The target is CsgC, a curli assembly protein from Pollutimonas. The binder is a 124-residue nanobody whose three CDR loops meet a patch of the target's strands and adjoining loops.

Target sequence: MVADSNIQVWLETFAKAQPAVVVPYVRSSADTTLRYKVRTVKKSDTGKTVIGQGGVVTVLANVPAALSHMSLSRTPNDECEIDLVLSEAGAADRNYHFKCPD

Starting nanobody: QVQLVESGGGLVQAGDSLTLSCAASGRTSSIFAMGWFRQHPGKEREFVASILAIVGKTYYADSVKGRFTISRDDVKNMVYLQMNSLKPEDTAVYYCAAVGQGVTYPLAEQYKYWGQGTQVTVSS

Modelled complex:
Amino acid sequence: MVADSNIQVWLETFAKAQPAVVVPYVRSSADTTLRYKVRTVKKSDTGKTVIGQGGVVTVLANVPAALSHMSLSRTPNDECEIDLVLSEAGAADRNYHFKCPD
Amino acid sequence: QVQLVESGGGLVQAGDSLTLSCAASGRTSSIFAMGWFRQHPGKEREFVASILAIVGKTYYADSVKGRFTISRDDVKNMVYLQMNSLKPEDTAVYYCAAVGQGVTYPLAEQYKYWGQGTQVTVSS
Repeated sequence: MVADSNIQVWLETFAKAQPAVVVPYVRSSADTTLRYKVRTVKKSDTGKTVIGQGGVVTVLANVPAALSHMSLSRTPNDECEIDLVLSEAGAADRNYHFKCPD
Repeated sequence: QVQLVESGGGLVQAGDSLTLSCAASGRTSSIFAMGWFRQHPGKEREFVASILAIVGKTYYADSVKGRFTISRDDVKNMVYLQMNSLKPEDTAVYYCAAVGQGVTYPLAEQYKYWGQGTQVTVSS
């Protein structure tokens, strides 16, 4: 299929988990298979932590897919970012950058 | 590397309640989501309910919303399906399933690990 997919990405935060957990979601306008890579980068007074996860997900049109769960320690003044790359056959990679939610 | 064992099936009358259990063992820390599927005679497995590990977000097939509740105990690595107001149409073999990566919740082919199933029979 050569038709381009309209893809939406968002994060949901689950603060009840200890530590809080972030789950990236994806929704596509068409059925597709996506390879995903998620990278969390956290900088603190004591250093830098990078956590990566990835996989392959089959996405049905307009049905949200959950990609991973990422535990976040919440420390004041920490910098925290999430990078997400989605790869779809026949299309350029899509890159998404987020600040970690509170 | 993950083993799933269902229990709790049986014969009940329409209107009754029943609780299914699924015990997970092995590399359970790798589980991202667990769910329940059911298979009617001669049909493909159909989605019933699922739950994300740790965060506990739940999803339900329209046919069971309001009657069935999925829940989990991460400490015991147990997932439960509380089935209320059972109907003859709920008669099926119920399978527990799990997956260790991203998932589109109703797609059976996305779940890697499966139990052997437990029979639920609802008589009128």

Numbering runs sequentially along each chain and follows no antibody scheme. All structures and binding effects here are computed, not measured. Each mutant edits the parent, the best binder up to that point.

## Mutant 1

In the G102Y+Q110L mutant, predicted binding is far weaker than in the parent. The model cannot place it reliably. In the parent's CDR3, the G102 backbone hydrogen-bonds to target Y36 and L67, while Q110 rests against target V57 and T58. Tyrosine may crowd that close backbone approach, though either edit could be responsible.

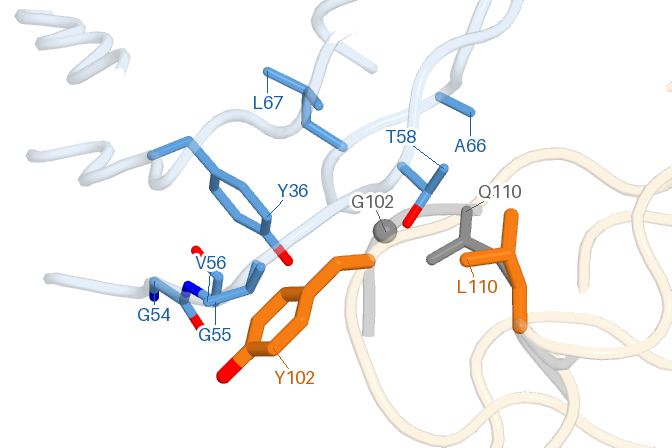
G102Y+Q110L overlaid on the parent's pose near target Y36, T58 and L67, with old side chains gray, new ones orange and target residues blue. Here and below, any dashes link polar atoms that lie close in one sampled model; the text follows the consensus of the predictions, so the two can differ.

## Mutant 2

Set against the parent, F32R+I54L is predicted to bind much more weakly. Its position on the target is uncertain. The parent's F32, in CDR1, covers target A66, L67, S68 and H69, and I54, in CDR2, also meets H69. A flexible, charged arginine may replace the flat ring poorly, but the pair does not isolate it.

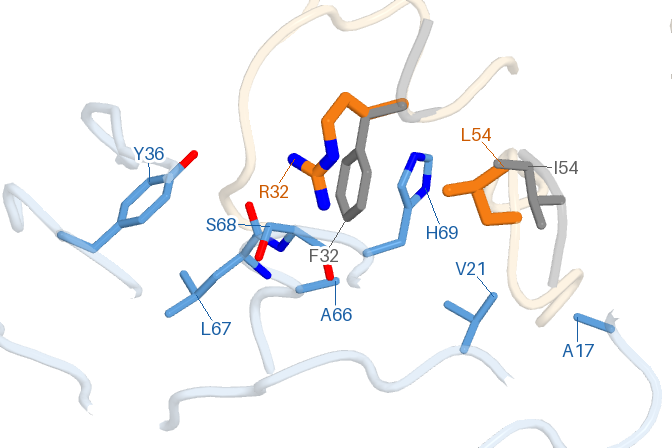
F32R+I54L overlaid on the parent's pose near target V21 and A66–H69.

## Mutant 3

The binder bearing F32S+V55I falls far short of the parent in predicted binding. No dependable complex emerges. Serine removes the ring lying over target A66–H69, and isoleucine adds bulk where CDR2's V55 nestles against target F14, V21 and V23. Either could upset the fit.

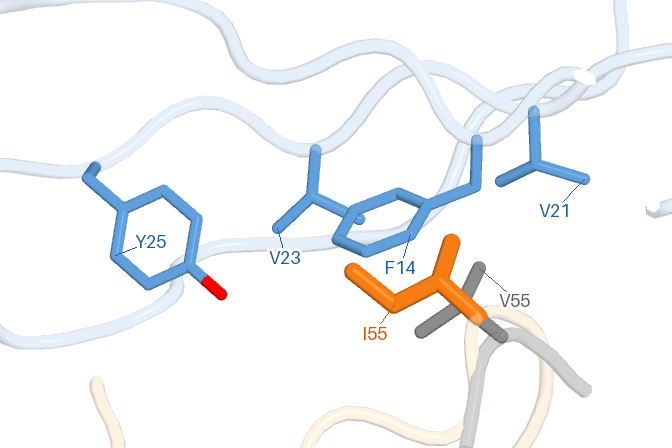
V55I overlaid on the parent's pose near target F14, V21 and V23.

## Mutant 4

With A53F+Y59M in CDR2, the binder's hold is expected to loosen sharply. The modelled placement is unreliable. The parent's A53 only grazes target H69, and phenylalanine needs much more room. Methionine lacks the hydroxyl for Y59's hydrogen bond to target Y25. The two effects cannot be separated.

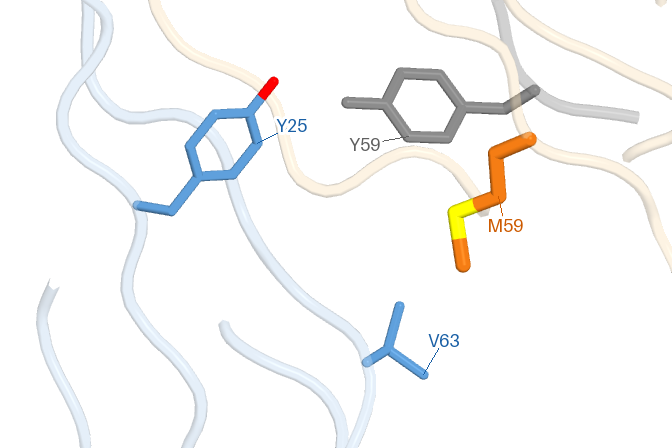
Y59M with target Y25 and V63.

## Mutant 5

G100L+Y105F, in CDR3, is predicted to enhance affinity. Position 100 has no lasting target contact before or after. At 105, the ring loses its hydroxyl and trades target V63 for A66, while binder V55 loses target V23 and binder Q110 loses target V57.

Phenylalanine may suit the nonpolar A66, or replacing glycine may steady the loop, but neither edit is isolated. Both carry forward in the new parent.

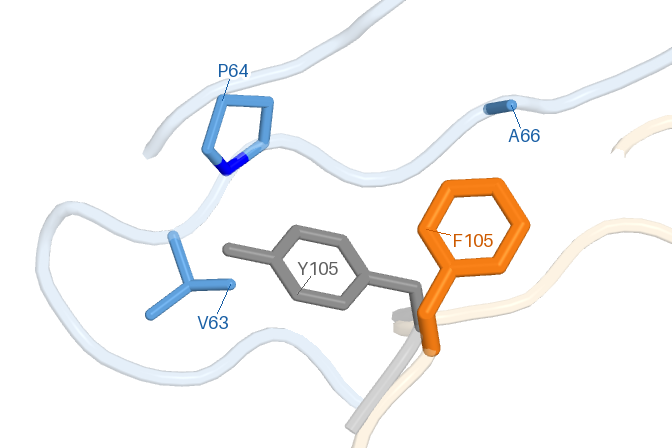
Y105F with target V63, P64 and A66.

## Mutant 6

The F32Y mutant is predicted to bind far less tightly than the parent. The model finds no convincing placement. Only a hydroxyl is added to the ring that covers target A66–H69, suggesting that this spot lacks room or a partner for a polar tip.

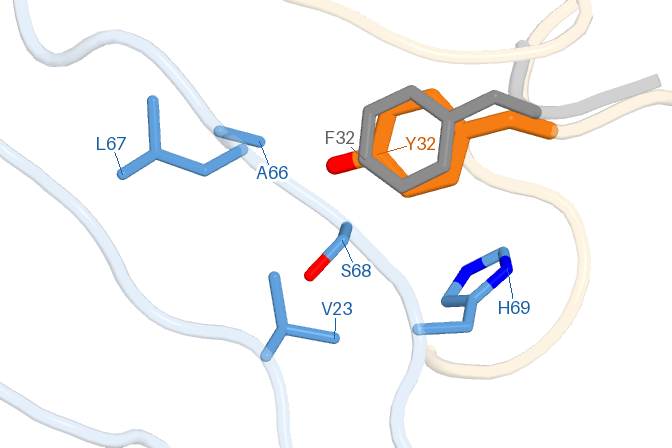
F32Y overlaid on the parent's pose near target V23 and A66–H69.

## Mutant 7

In the G102L mutant, computed binding is much weaker than in the parent. Its binding position is unresolved. Leucine can form backbone hydrogen bonds too, so the likely trouble is bulk or lost flexibility where glycine approaches target Y36 and L67. That would also fit mutant 1.

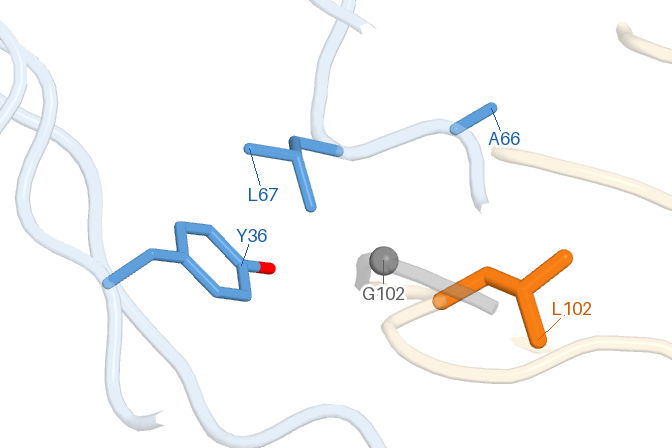
G102L overlaid on the parent's pose near target Y36, A66 and L67.

## Mutant 8

Compared with the parent, F32Y+A53I is predicted to bind far more weakly. No trustworthy complex forms in the model. In this parent, the A53 backbone hydrogen-bonds to target H69, which a branched isoleucine might disturb. However, F32Y alone already causes a large drop, so the effect of A53I is unknown.

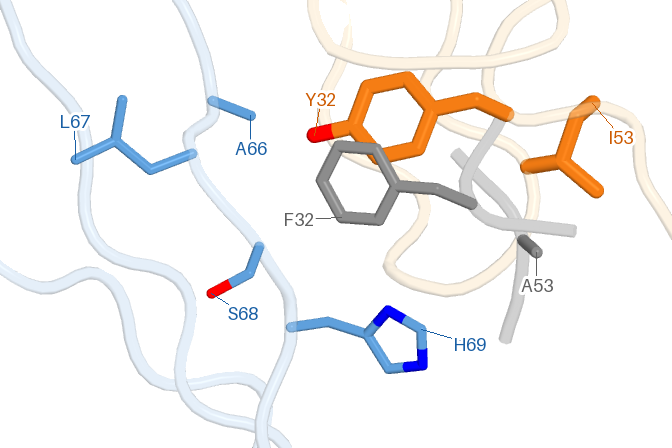
F32Y+A53I with target A66–H69.

## Mutant 9

The binder bearing P106L+K112D in CDR3 greatly underperforms the parent in predicted binding. Its placement is doubtful. P106 lies against target V63, and its ring probably helps shape the loop. K112 has no persistent target contact, so the contacts cannot say what reversing its charge contributes.

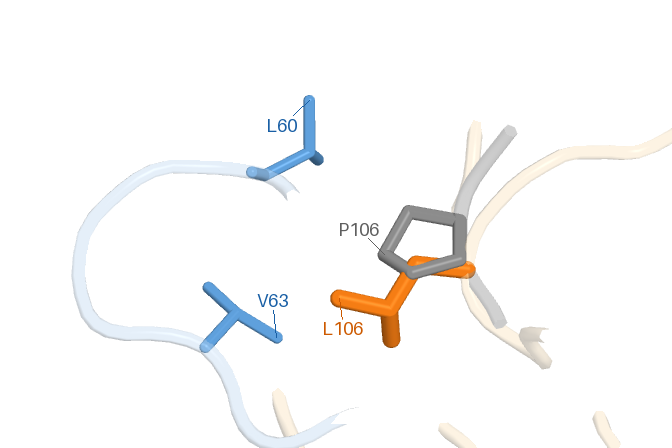
P106L with target L60 and V63.

## Mutant 10

With T104V, the binder's hold is expected to slacken greatly. The model settles on no reliable arrangement. CDR3's T104 hydrogen-bonds to the backbone of target T58 and touches L60 and V63. Valine has nearly the same shape but swaps the hydroxyl for a methyl, pointing to that hydrogen bond as important even among nonpolar neighbours.

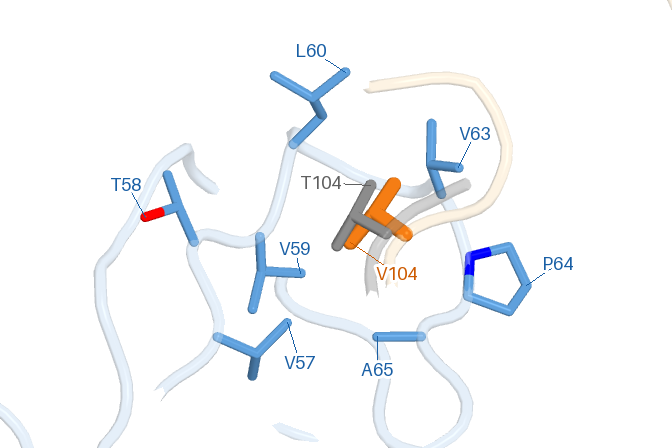
T104V with target T58, L60 and V63.

## Mutant 11

A53L+Q101L is predicted to reduce affinity. Binder position 53 loses its backbone hydrogen bond to target H69 and keeps no regular contact. In CDR3, Q101 only brushes target Y36, G54–V56 and L67 in this parent, whereas L101 settles against Y36. Binder I54 also gains target V21. The lost hydrogen bond may outweigh this added packing, though neither edit is tested alone.

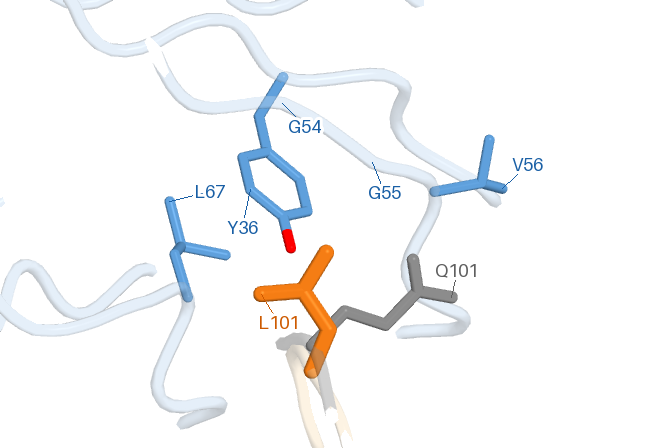
Q101L with target Y36, G54–V56 and L67.

## Mutant 12

The I54L mutant is predicted to bind more tightly than the parent. Leucine keeps isoleucine's contact with target H69 and adds V21. The two side chains are the same size, so branching farther from the backbone probably gives a better reach. This also casts suspicion on F32R in mutant 2, although that parent differed. I54L carries forward in the new parent.

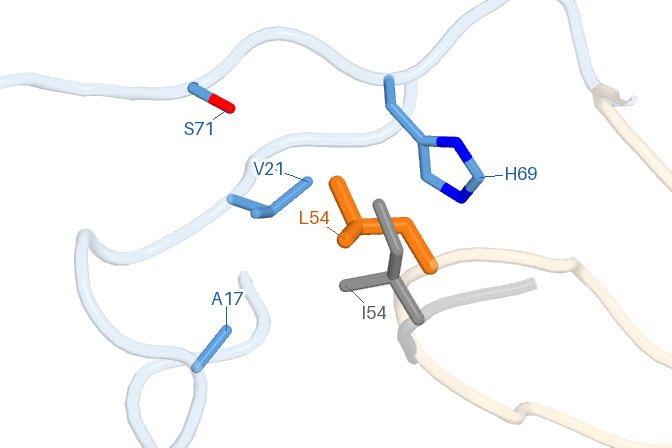
I54L with target A17, V21, H69 and S71.

## Mutant 13

In the F32H mutant, predicted binding is far weaker than in the parent. The modelled complex is unreliable. Histidine offers target A66–H69 a smaller, more polar ring. Like tyrosine, it suggests that aromaticity is not enough, and that phenylalanine's size and nonpolar character matter.

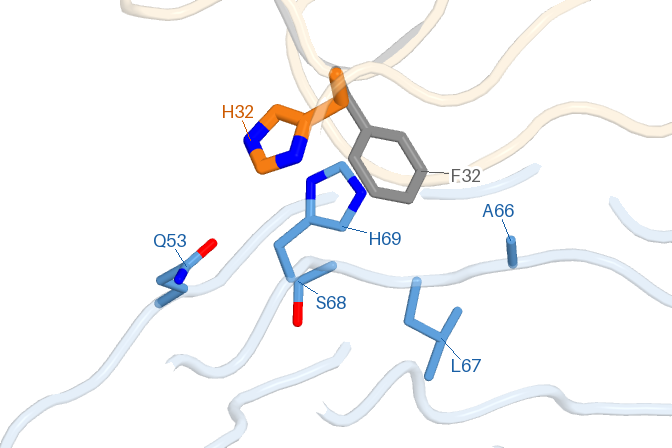
F32H overlaid on the parent's pose near target Q53 and A66–H69.

## Mutant 14

Relative to the parent, V55M is predicted to bind much more weakly. It cannot be positioned with confidence. The parent's V55 now sits against target F14, V21 and H69. Methionine is also nonpolar, but longer and more flexible, so this spot probably calls for a compact shape.

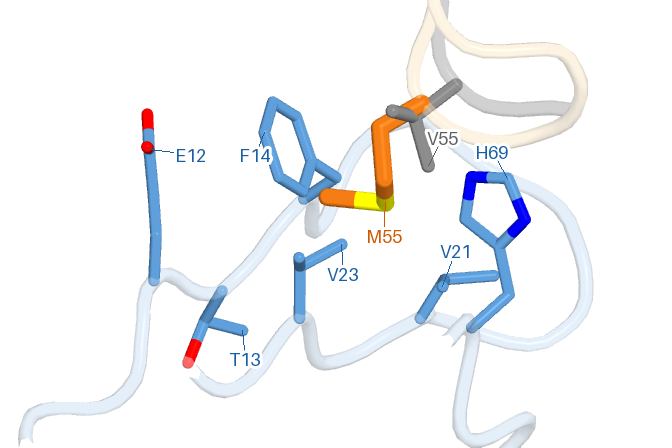
V55M overlaid on the parent's pose near target F14, V21, V23 and H69.

## Mutant 15

The binder bearing V55S+F105Y trails the parent by a wide margin in predicted binding. Its placement is again uncertain. Serine offers little nonpolar surface to target F14 and V21, and tyrosine returns a hydroxyl to the ring beside target A66. The starting design accommodates Y105, which makes V55S the likelier cause, though it is not isolated.

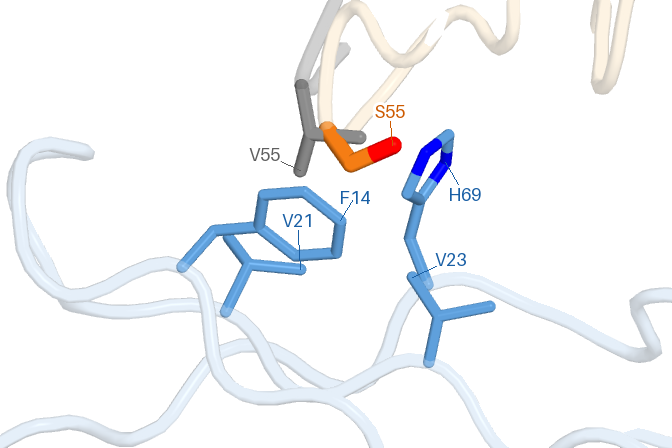
V55S overlaid on the parent's pose near target F14, V21, V23 and H69.

## Mutant 16

With L52F in CDR2, the binder's hold is expected to loosen substantially. Leucine touches target V23, whereas the ring meets A66 and H69 instead. Binder L54 then loses target V21, and binder V55 loses target H69. The larger side chain appears to gain its contacts at its neighbours' expense.

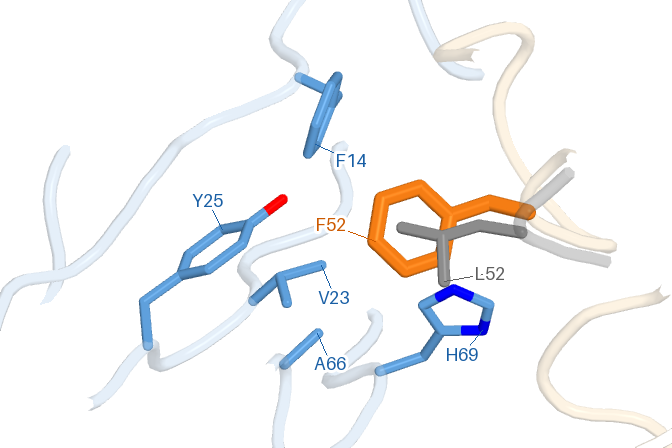
L52F with target F14, V23, Y25, A66 and H69.

## What the target wants

The best design is mutant 12, carrying I54L+G100L+Y105F. Its predicted binding is far better than the starting nanobody's, and its modelled interface is moderately confident.

Final nanobody: QVQLVESGGGLVQAGDSLTLSCAASGRTSSIFAMGWFRQHPGKEREFVASILALVGKTYYADSVKGRFTISRDDVKNMVYLQMNSLKPEDTAVYYCAAVLQGVTFPLAEQYKYWGQGTQVTVSS

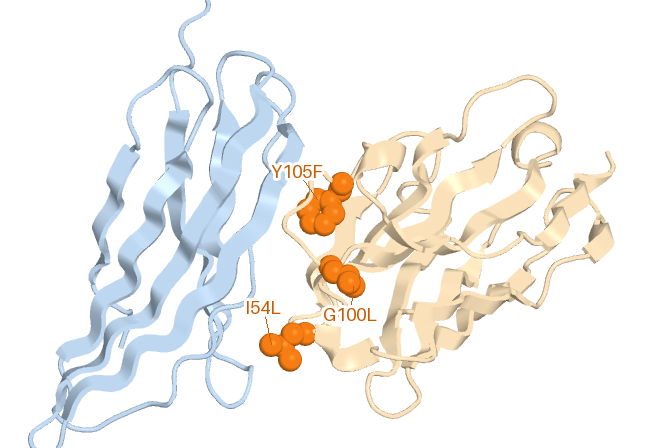
The final complex, with the target pale blue, the binder pale orange and side chains differing from the start as orange spheres.

In CDR1, the predictions favor phenylalanine at 32, over target A66–H69. In CDR2, they favor closely fitted aliphatic side chains: L52 on target V23, L54 on V21 and H69, and V55 on F14, V21 and H69. Binder K57 forms a salt bridge with target E12, and binder Y59 hydrogen-bonds to target Y25, though neither is tested alone.

In CDR3, they favor glycine at 102 and threonine at 104, within a run of hydrogen bonds from binder 101–104 to target V56, Y36, L67, A66 and T58. L100 and F105 are supported as a pair, and binder P106, L107 and Q110 add packing around target T58, L60 and V63.

The predictions argue against polar replacements at binder position 32, extra bulk at 52, 55 or 102, and losing the hydroxyl at 104.